# Changing a nanobody against a bacterial DUF995 domain-containing protein

The target, a bacterial DUF995 domain-containing protein: MKRMLLASAILALSAGAALADNLAGYYGNTVVITAPDGKVTKSKVNADKSYSSVLPDGTTTQGTWAWKDDKTACFTQVTPAPAADQAPACFAIDAHKVGDSWSTKTPDGKAEIKYSLVAG

The starting nanobody, numbered sequentially along its chain: QVQLVESGGGSVQAGGSLRLSCAASGSTLSNISMGWYRQAPGKQRELVAAISTGGITNYADFVKGRFTISRDNAKNTVYLQMNSLKPEDTAVYYCKATYYVPLVTAVRFDYWGQGTQVTVSS

In silico complex, binder last:
């Protein structure tokens, strides 16, 4: 009988420091994103590499994501089909947990985009 | 303040070449998509080429291998090498920068340059 060499559990010690998954707190949860005009989008980013968003008008976008490097994830829209000029969007990802709130500025520095991570 | 400044336009005979440049300033433009659009008189502005921060490119079908987009991220500058130019390429060429809201691909901010004229004589 083969011993199943699922020795990956044994090896958790050797690779543990390289497992900083900055999206881990997002899986199974919802990011509430408030645009400068006050409109709210709700996004889910999933461990299976899918993501979805519900826009302020109730319509949905869906797609996939992947790591570009240990801190940057790229998001590819699938549904609806992306615009002809739409390249994958890549972001530096900070780790968060349920109950966190944070903000970023728009590229021109003139407005804030607000985020909160909520359960479910 | 985000600013996009195009340069490199001008007049050229059919079959010639031009290289357009678009310099982005405002220090917050890392991790954005950049691209070139053109508008001929009486026509709608149309995509020519786009490039992501990671170098993923997209070209309009009419380019047919004649143009090449490239990016120097250290200078926040995008280039359009235009070869085998035709009279129908005559247009104002605009640089565009697009920022996508993190975790949401459907919400974005667009920034446009003032445009540079390209004129191709037969």
């Amino acid at each position: 009988m083969k011993r199943m060499l699922l020795a990956s559990a044994i090896l958790a010690l050797s690779a543990g420091a390289a497992l900083a998954d900055n999206l881990a707190g997002y899986y199974g949860n919802t990011v509430v994103i408030t645009a400068p005009d006050g409109k709210v989008t709700k996004s889910k980013v999933n461990a299976d590499k899918s993501y979805s968003s519900v826009l302020p008008d109730g319509t949905t976008t869906q797609g996939t994501w992947a790591w570009k490097d240990d801190k940057t994830a790229c998001f590819t829209q699938v549904t609806p089909a992306p615009a002809a000029d739409q390249a994958p969007a890549c972001f530096a990802i900070d780790a968060h947990k349920v109950g966190d709130s944070w903000s970023t500025k728009t590229p021109d520095g003139k407005a804030e985009i607000k985020y909160s991570l909520v359960a479910g | 303040q985000v600013q996009l400044v195009e340069s490199g336009g001008g007049s050229v005979q059919a079959g010639g070449s031009l290289r357009l440049s678009c310099a982005a300033s405002g220090s917050t433009l890392s991790n954005i998509s950049m691209g070139w659009y053109r508008q001929a008189p009486g026509k709608q502005r149309e995509l020519v080429a786009a490039i992501s921060t990671g170098g993923i490119t997209n070209y309009a079908d009419f380019v047919k291998g004649r143009f090449t987009i490239s990016r120097d991220n250290a200078k926040n500058t995008v280039y359009l090498q235009m070869n085998s130019l035709k009279p129908e390429d005559t247009a104002v060429y605009y640089c565009k920068a697009t920022y996508y809201v993190p975790l949401v691909t459907a919400v974005r901010f667009d920034y446009w340059g003032q445009g540079t004229q390209v004129t191709v004589s037969s």

Every structure and effect reported here was computed, not measured.

## Step 1: Leu103Arg and Tyr111Ser

Both changes fell in the binder's CDR3, where Leu103 sat against target Tyr26, Val31 and Phe75, its backbone hydrogen-bonded to Ser43, and Tyr111 leaned on target Pro107. The pair was predicted to be highly detrimental. The variant could not be placed reliably, so its contacts were unknown. A charge among those nonpolar groups was a plausible cost, though the lost tyrosine ring may also have mattered.

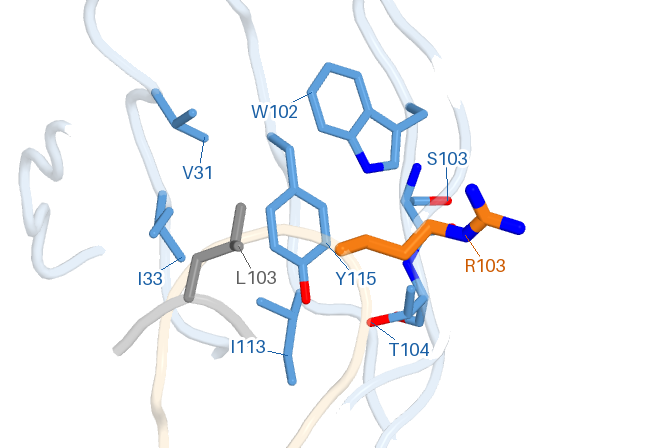
Leu103Arg overlaid on the earlier pose near target Val31, Ile33 and Tyr115, with the old side chain gray, the new one orange and target residues blue. Throughout, dashed lines are the polar contacts of just the one model drawn; the text follows the consensus of the predictions, so the two can differ.

## Step 2: Ser52Gly and Phe109Tyr

Ser52 in CDR2 grazed target Ala87, while Phe109 in CDR3 lay against target Thr106 and Ile113. Carrying both changes, the binder was predicted to bind more strongly than the starting design, and both were kept. Gly52 skimmed target Ala87 and Pro88, and Tyr109 moved onto target Pro107. Either the extra room or the relocated ring could have helped.

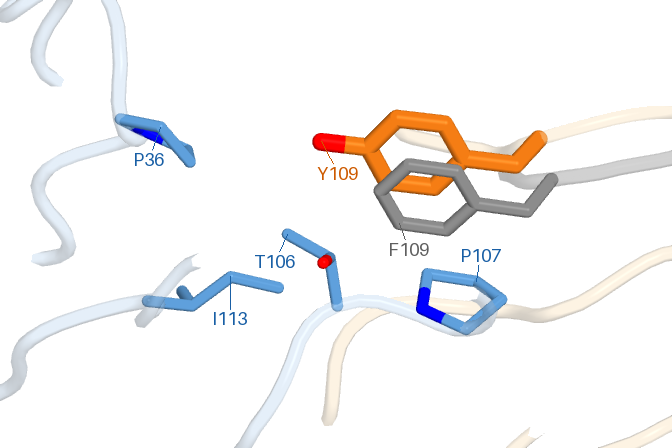
Phe109Tyr with target Pro36, Thr106, Pro107 and Ile113.

## Step 3: Ala106Gly

Ala106 in CDR3 rested on target Leu55 and Thr61. Relative to the best design so far, glycine left the predicted association about the same and was not adopted. It only brushed those residues and target Gln77, suggesting that the methyl group contributed little.

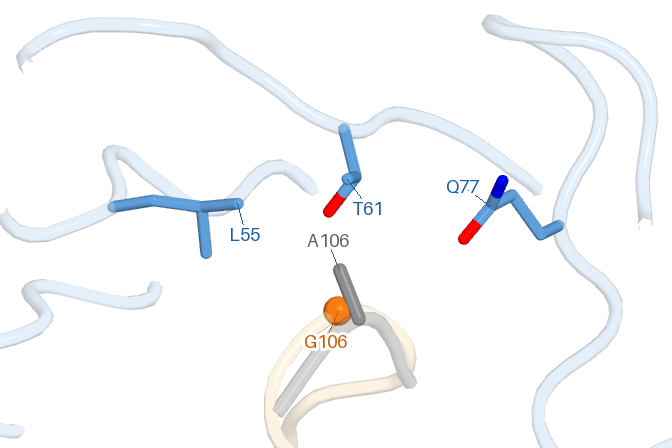
Ala106Gly with target Leu55, Thr61 and Gln77.

## Step 4: Gly26Ala and Tyr100Phe

Gly26 in CDR1 grazed target Pro107 and Asp108, and Tyr100 in CDR3 lay across target Gln86, Ala89 and Phe91. The changes were computed to be inconsequential and were left out. Ala26 stayed peripheral, and Phe100 retained the ring's partners. Binder Val101 gained target Tyr115, while binder Thr105 lost a backbone hydrogen bond to target Gln86. The tyrosine hydroxyl looked dispensable.

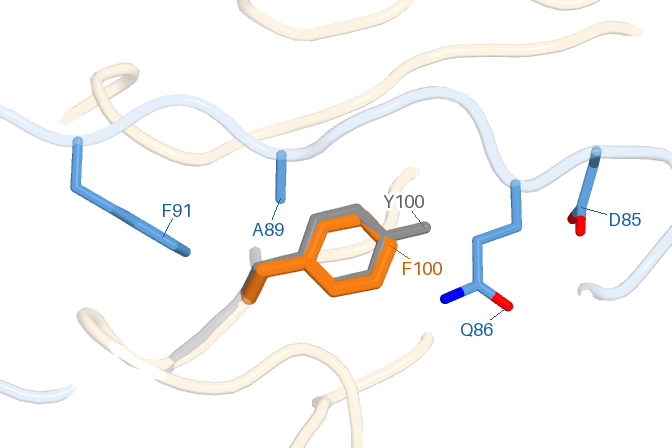
Tyr100Phe with target Asp85, Gln86, Ala89 and Phe91.

## Step 5: Leu103Tyr

Binder Leu103 occupied the patch formed by target Tyr26, Val31 and Phe75. With tyrosine there, the modelled interaction roughly matched that of the best design so far, so leucine stayed. Tyr103 hydrogen-bonded to target Tyr26 and traded Phe75 for Ile33, Ile93, Trp102 and Tyr115. The site apparently had room for an aromatic ring, but wider contact brought no advantage.

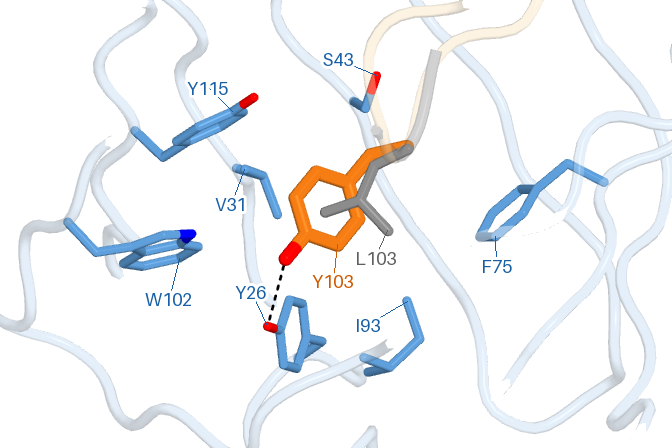
Leu103Tyr with target Tyr26, Val31, Phe75, Ile93, Trp102 and Tyr115.

## Step 6: Gly52Leu

Binder Gly52 lay just within reach of target Ala87 and Pro88. Leucine weakened the predicted association and was discarded. It made only glancing contacts, and binder Ile56 lost target Pro88, while binder Tyr100 exchanged its packing against target Gln86 for a hydrogen bond to the Ala87 backbone. The added bulk probably disturbed how this target loop was seated.

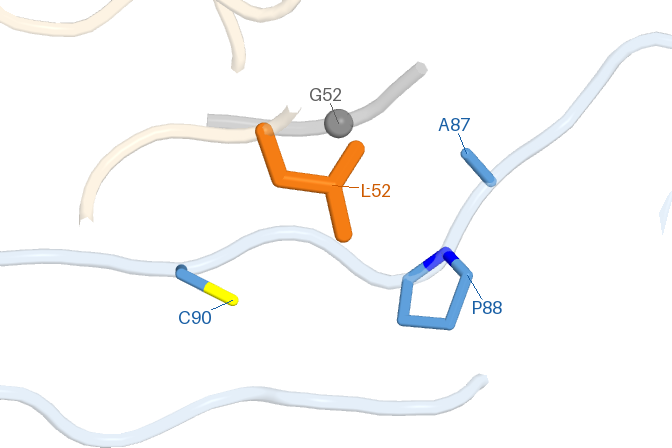
Gly52Leu with target Ala87, Pro88 and Cys90.

## Step 7: Val104Phe and Ala106Pro

In CDR3, Val104 touched target Thr41, and Ala106 touched target Leu55 and Thr61. The prediction for the pair was unfavorable, and it was dropped. Pro106 preserved alanine's contacts, but Phe104 found no firm seat, and binder Leu103 lost target Phe75 and its backbone bond to Ser43. Either the large ring or the constrained proline may have distorted the loop.

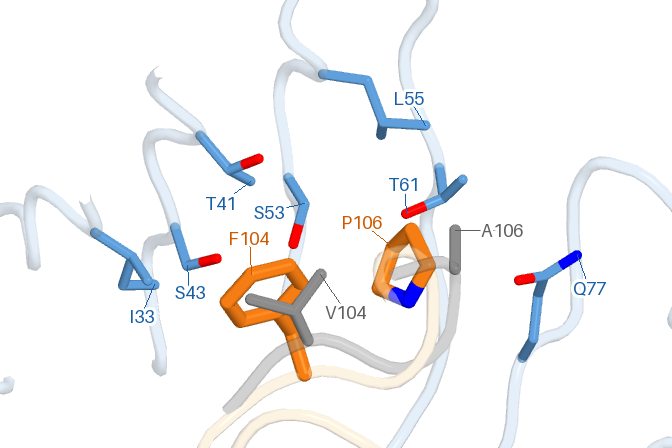
Val104Phe and Ala106Pro with target Thr41, Ser43, Leu55 and Thr61.

## Step 8: Gly26Arg and Ser27Ile

In CDR1, Gly26 skirted target Pro107 and Asp108, while Ser27 lay against that proline and hydrogen-bonded to its backbone. With both changes, the binder was expected to bind about as well as the best design so far, which stood. Arg26 only grazed the proline and Ile27 made no lasting contact, so the serine's bond seemed unimportant.

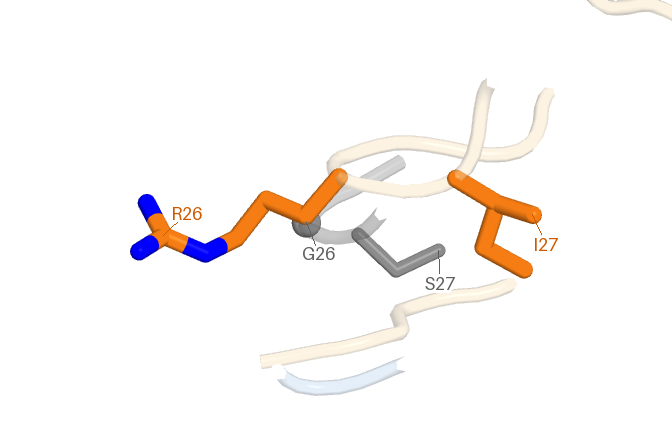
Gly26Arg and Ser27Ile, with the old binder overlaid on the new pose and no target residue near enough to draw.

## Step 9: Ala106Ser

The methyl of binder Ala106 met target Leu55 and Thr61. Serine did not appreciably alter the predicted association and was not retained. It held both contacts, and binder Val107 picked up target Thr41. As with glycine, the position appeared indifferent to which small residue it carried.

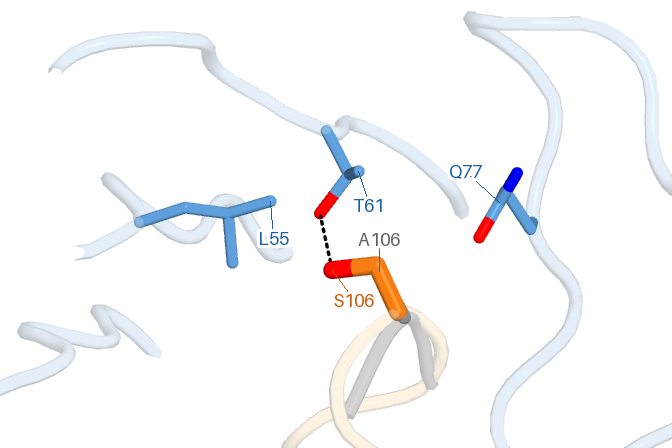
Ala106Ser with target Leu55, Thr61 and Gln77.

## Step 10: Thr28Ile and Ile56Thr

Thr28 in CDR1 had no stable target contact at this stage, and Ile56 in CDR2 sat on target Pro88. The pair was predicted to be beneficial and was carried forward. Ile28 brushed target Pro107, Thr56 settled on target Ala87, and binder Ser27 gained target Asp108. A smaller residue at 56 may have suited the target loop, but neither change was tested alone.

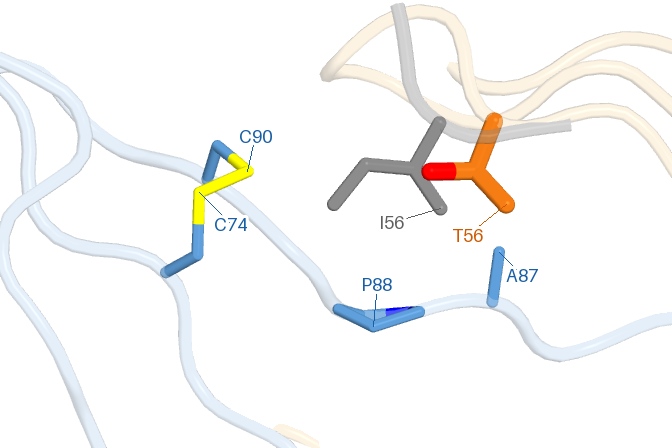
Ile56Thr with target Cys74, Ala87, Pro88 and Cys90.

## Step 11: Ser27Ile and Gly52Asp

Binder Ser27 now touched target Asp108, and binder Gly52 grazed target Ala87. Carrying these changes, the binder formed a weaker modelled interaction than the best design so far, and neither was kept. Ile27 reached target Pro107 and Asp52 made only light contacts, while binder Leu47 and Ala50 came away from the target's Ala84–Asp85 stretch. The parallel with Gly52Leu suggested crowding at 52, without excluding a role for Ile27.

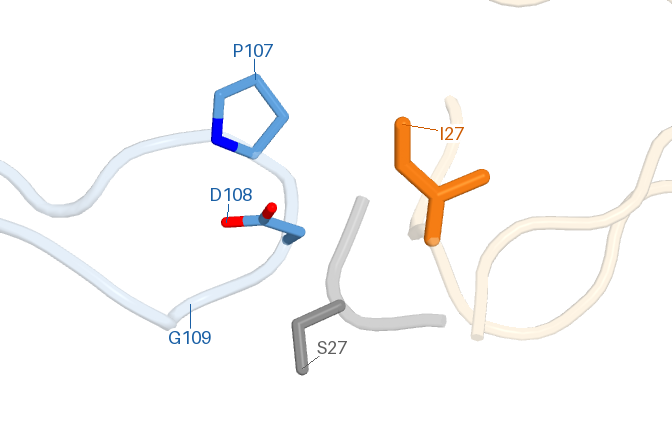
Ser27Ile with target Pro107, Asp108 and Gly109.

## Step 12: Ser27Arg and Pro102Ala

Binder Ser27 lay against target Asp108; Pro102 in CDR3 rested on target Phe91, its backbone hydrogen-bonded to Tyr115. Together the changes greatly weakened the predicted association and were rejected. Arg27 scarcely reached the target. Ala102 still met target Phe91 but lost the hydrogen bond, and binder Thr56, Thr105 and Ala106 each lost packing. Proline may have been holding CDR3 in shape, although arginine's share was unresolved.

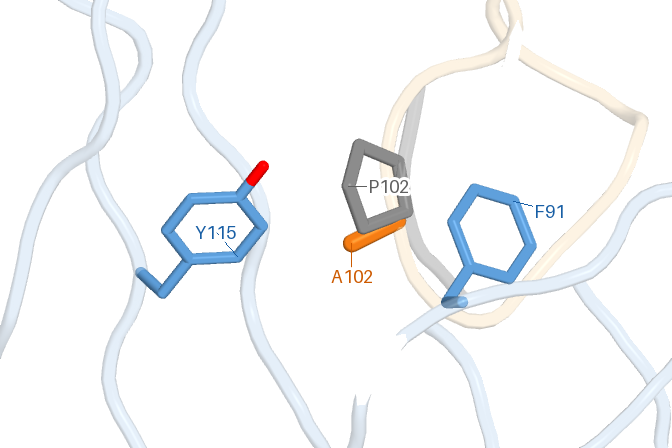
Pro102Ala with target Phe91 and Tyr115.

## Step 13: Tyr100Lys

The ring of binder Tyr100 covered target Gln86, Ala89 and Phe91. Lysine was computed to be severely detrimental, so tyrosine remained. Lys100 hydrogen-bonded to the target's Ala87 backbone but gave up Phe91, and binder Leu47, Ala50 and Thr56 also lost contacts. Since phenylalanine had been tolerated in step 4, the aromatic ring was probably what this surface needed.

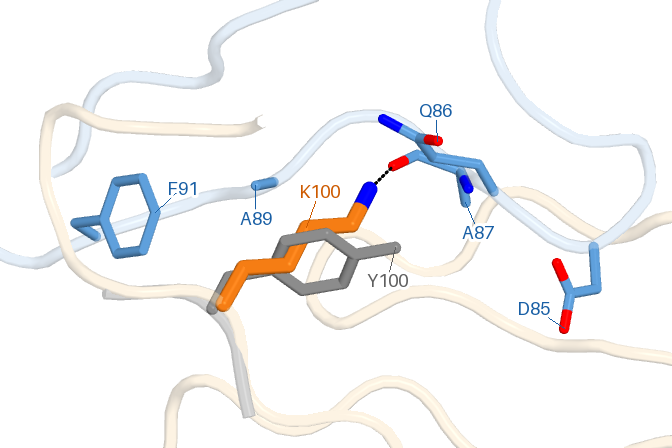
Tyr100Lys with target Gln86, Ala87, Ala89 and Phe91.

## Step 14: Leu29Glu and Tyr111Ile

Leu29 in CDR1 and Tyr111 in CDR3 both leaned on target Pro107. With both replaced, the binder was predicted to hold less tightly, and the variant was set aside. Ile111 still reached the proline, Glu29 had no persistent partner, and binder Ser27, Tyr37 and Thr56 lost packing. Either change could have thinned the nonpolar cover around that proline.

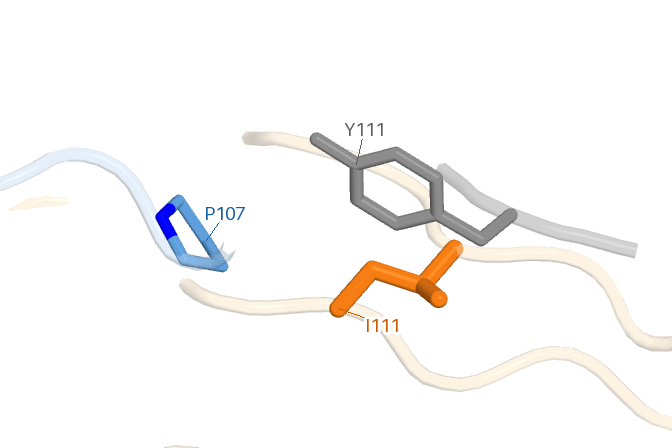
Tyr111Ile with target Pro107.

## Step 15: Pro102Leu

Binder Pro102, which met target Phe91 and bonded through its backbone to Tyr115, was now changed alone. Relative to the best design so far, leucine weakened the computed association and was not kept. It touched both aromatic residues but, like alanine, lost the hydrogen bond. That supported the idea that proline's backbone geometry mattered more than added nonpolar surface.

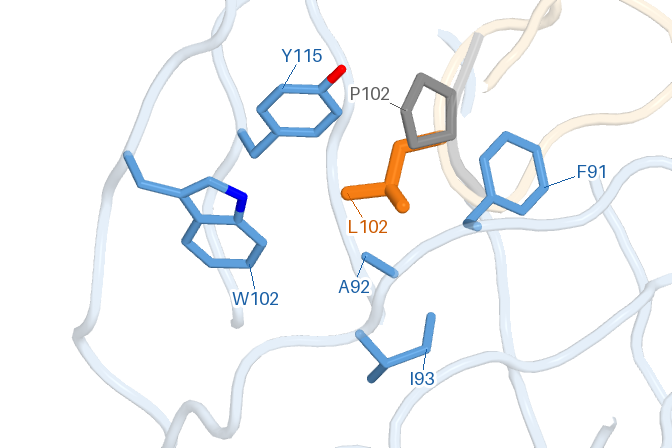
Pro102Leu with target Phe91, Ile93, Trp102 and Tyr115.

## Step 16: Thr56Leu and Tyr100Phe

Binder Thr56 sat on target Ala87, and binder Tyr100 on target Gln86, Ala89 and Phe91. This combination was predicted to be detrimental and went no further. Phe100 preserved the ring contacts, while Leu56 shifted to target Pro88, where isoleucine had been. Read alongside steps 4 and 10, this cast suspicion on the larger residue at 56 without isolating it.

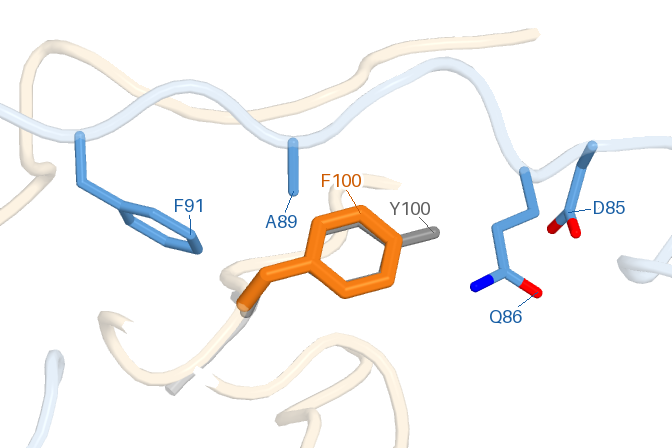
Tyr100Phe with target Asp85, Gln86, Ala89 and Phe91.

## Step 17: Tyr99Asn and Thr105Asp

In CDR3, Tyr99 lay on target Pro107, while Thr105 hydrogen-bonded to target Tyr51 and Gln77 and nestled against Tyr51 and Phe75. The doubly changed binder formed a far weaker predicted interaction and was discarded. Asn99 still touched the proline, but Asp105 kept only target Tyr51. Burying a carboxylate beside aromatic rings could have been costly, as could removing the ring at 99.

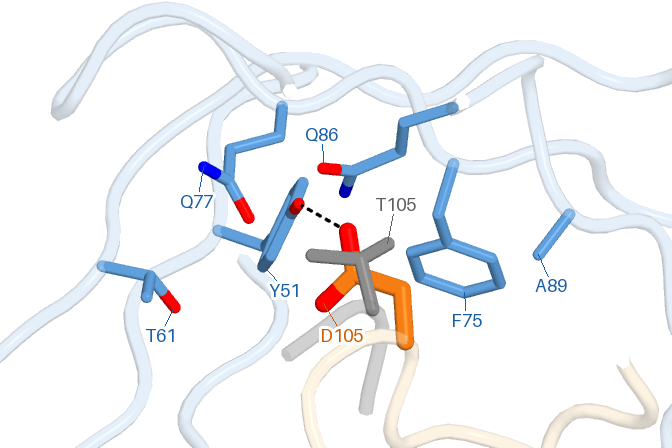
Thr105Asp with target Tyr51, Phe75 and Gln77.

## Step 18: Ile32Leu

Ile32 in CDR1 made no consistent contact with the target. Relative to the best design so far, leucine strengthened the predicted association and was kept. Leu32 had no steady partner either, and binder Ser27, Asn31 and Tyr109 lost packing against target Asp108, Phe91 and Pro107, respectively. The contacts did not explain the gain.

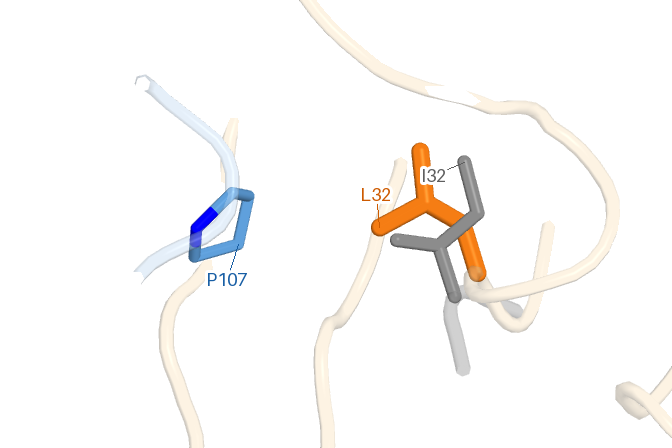
Ile32Leu with target Pro107.

## The design with Thr28Ile, Ile32Leu, Ser52Gly, Ile56Thr and Phe109Tyr

The best design overall carried these five changes. Its interface was modelled with confidence, and it was predicted to bind far better than the starting nanobody.

Its sequence: QVQLVESGGGSVQAGGSLRLSCAASGSILSNLSMGWYRQAPGKQRELVAAIGTGGTTNYADFVKGRFTISRDNAKNTVYLQMNSLKPEDTAVYYCKATYYVPLVTAVRYDYWGQGTQVTVSS

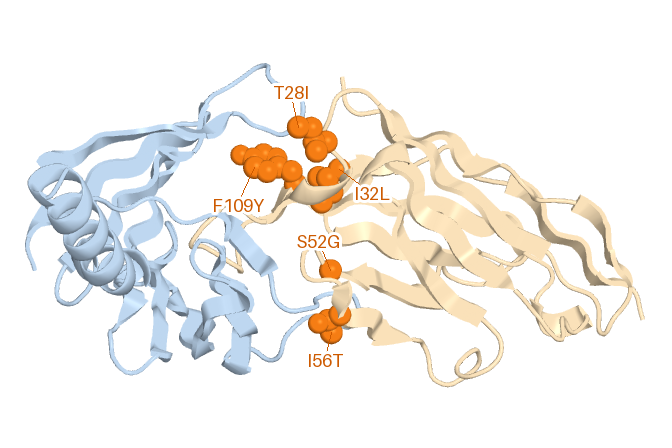
The final complex, with the target pale blue, the binder pale orange and the side chains that differ from the start as orange spheres.

## What this target wants from a binder

The predictions favored preserving the core of CDR3. That meant an aromatic ring at 100 and proline at 102 against target Phe91, leucine or tyrosine at 103 beside target Tyr26 and Val31, and a small residue at 106. On the less direct evidence of paired changes, they also favored valine at 104 and threonine at 105, the latter bonded to target Tyr51 and Gln77.

Two target loops completed the interface. Target Asp85 formed salt bridges with binder Lys96 and Arg108 and a hydrogen bond with binder Tyr37, none of which was varied. Target Pro107 was covered by binder Val2, Tyr99 and Tyr111, and variants that included replacing either tyrosine fared worse.

The predicted gains came from outside the CDR3 core and were consistent with small residues at 52 and 56, facing target Ala87 and Pro88, along with leucine at 32. The predictions argued against bulk at 52, replacing Pro102 and lysine at 100. Less certainly, they disfavored larger side chains at 56 or 104 and charges at 103 or 105.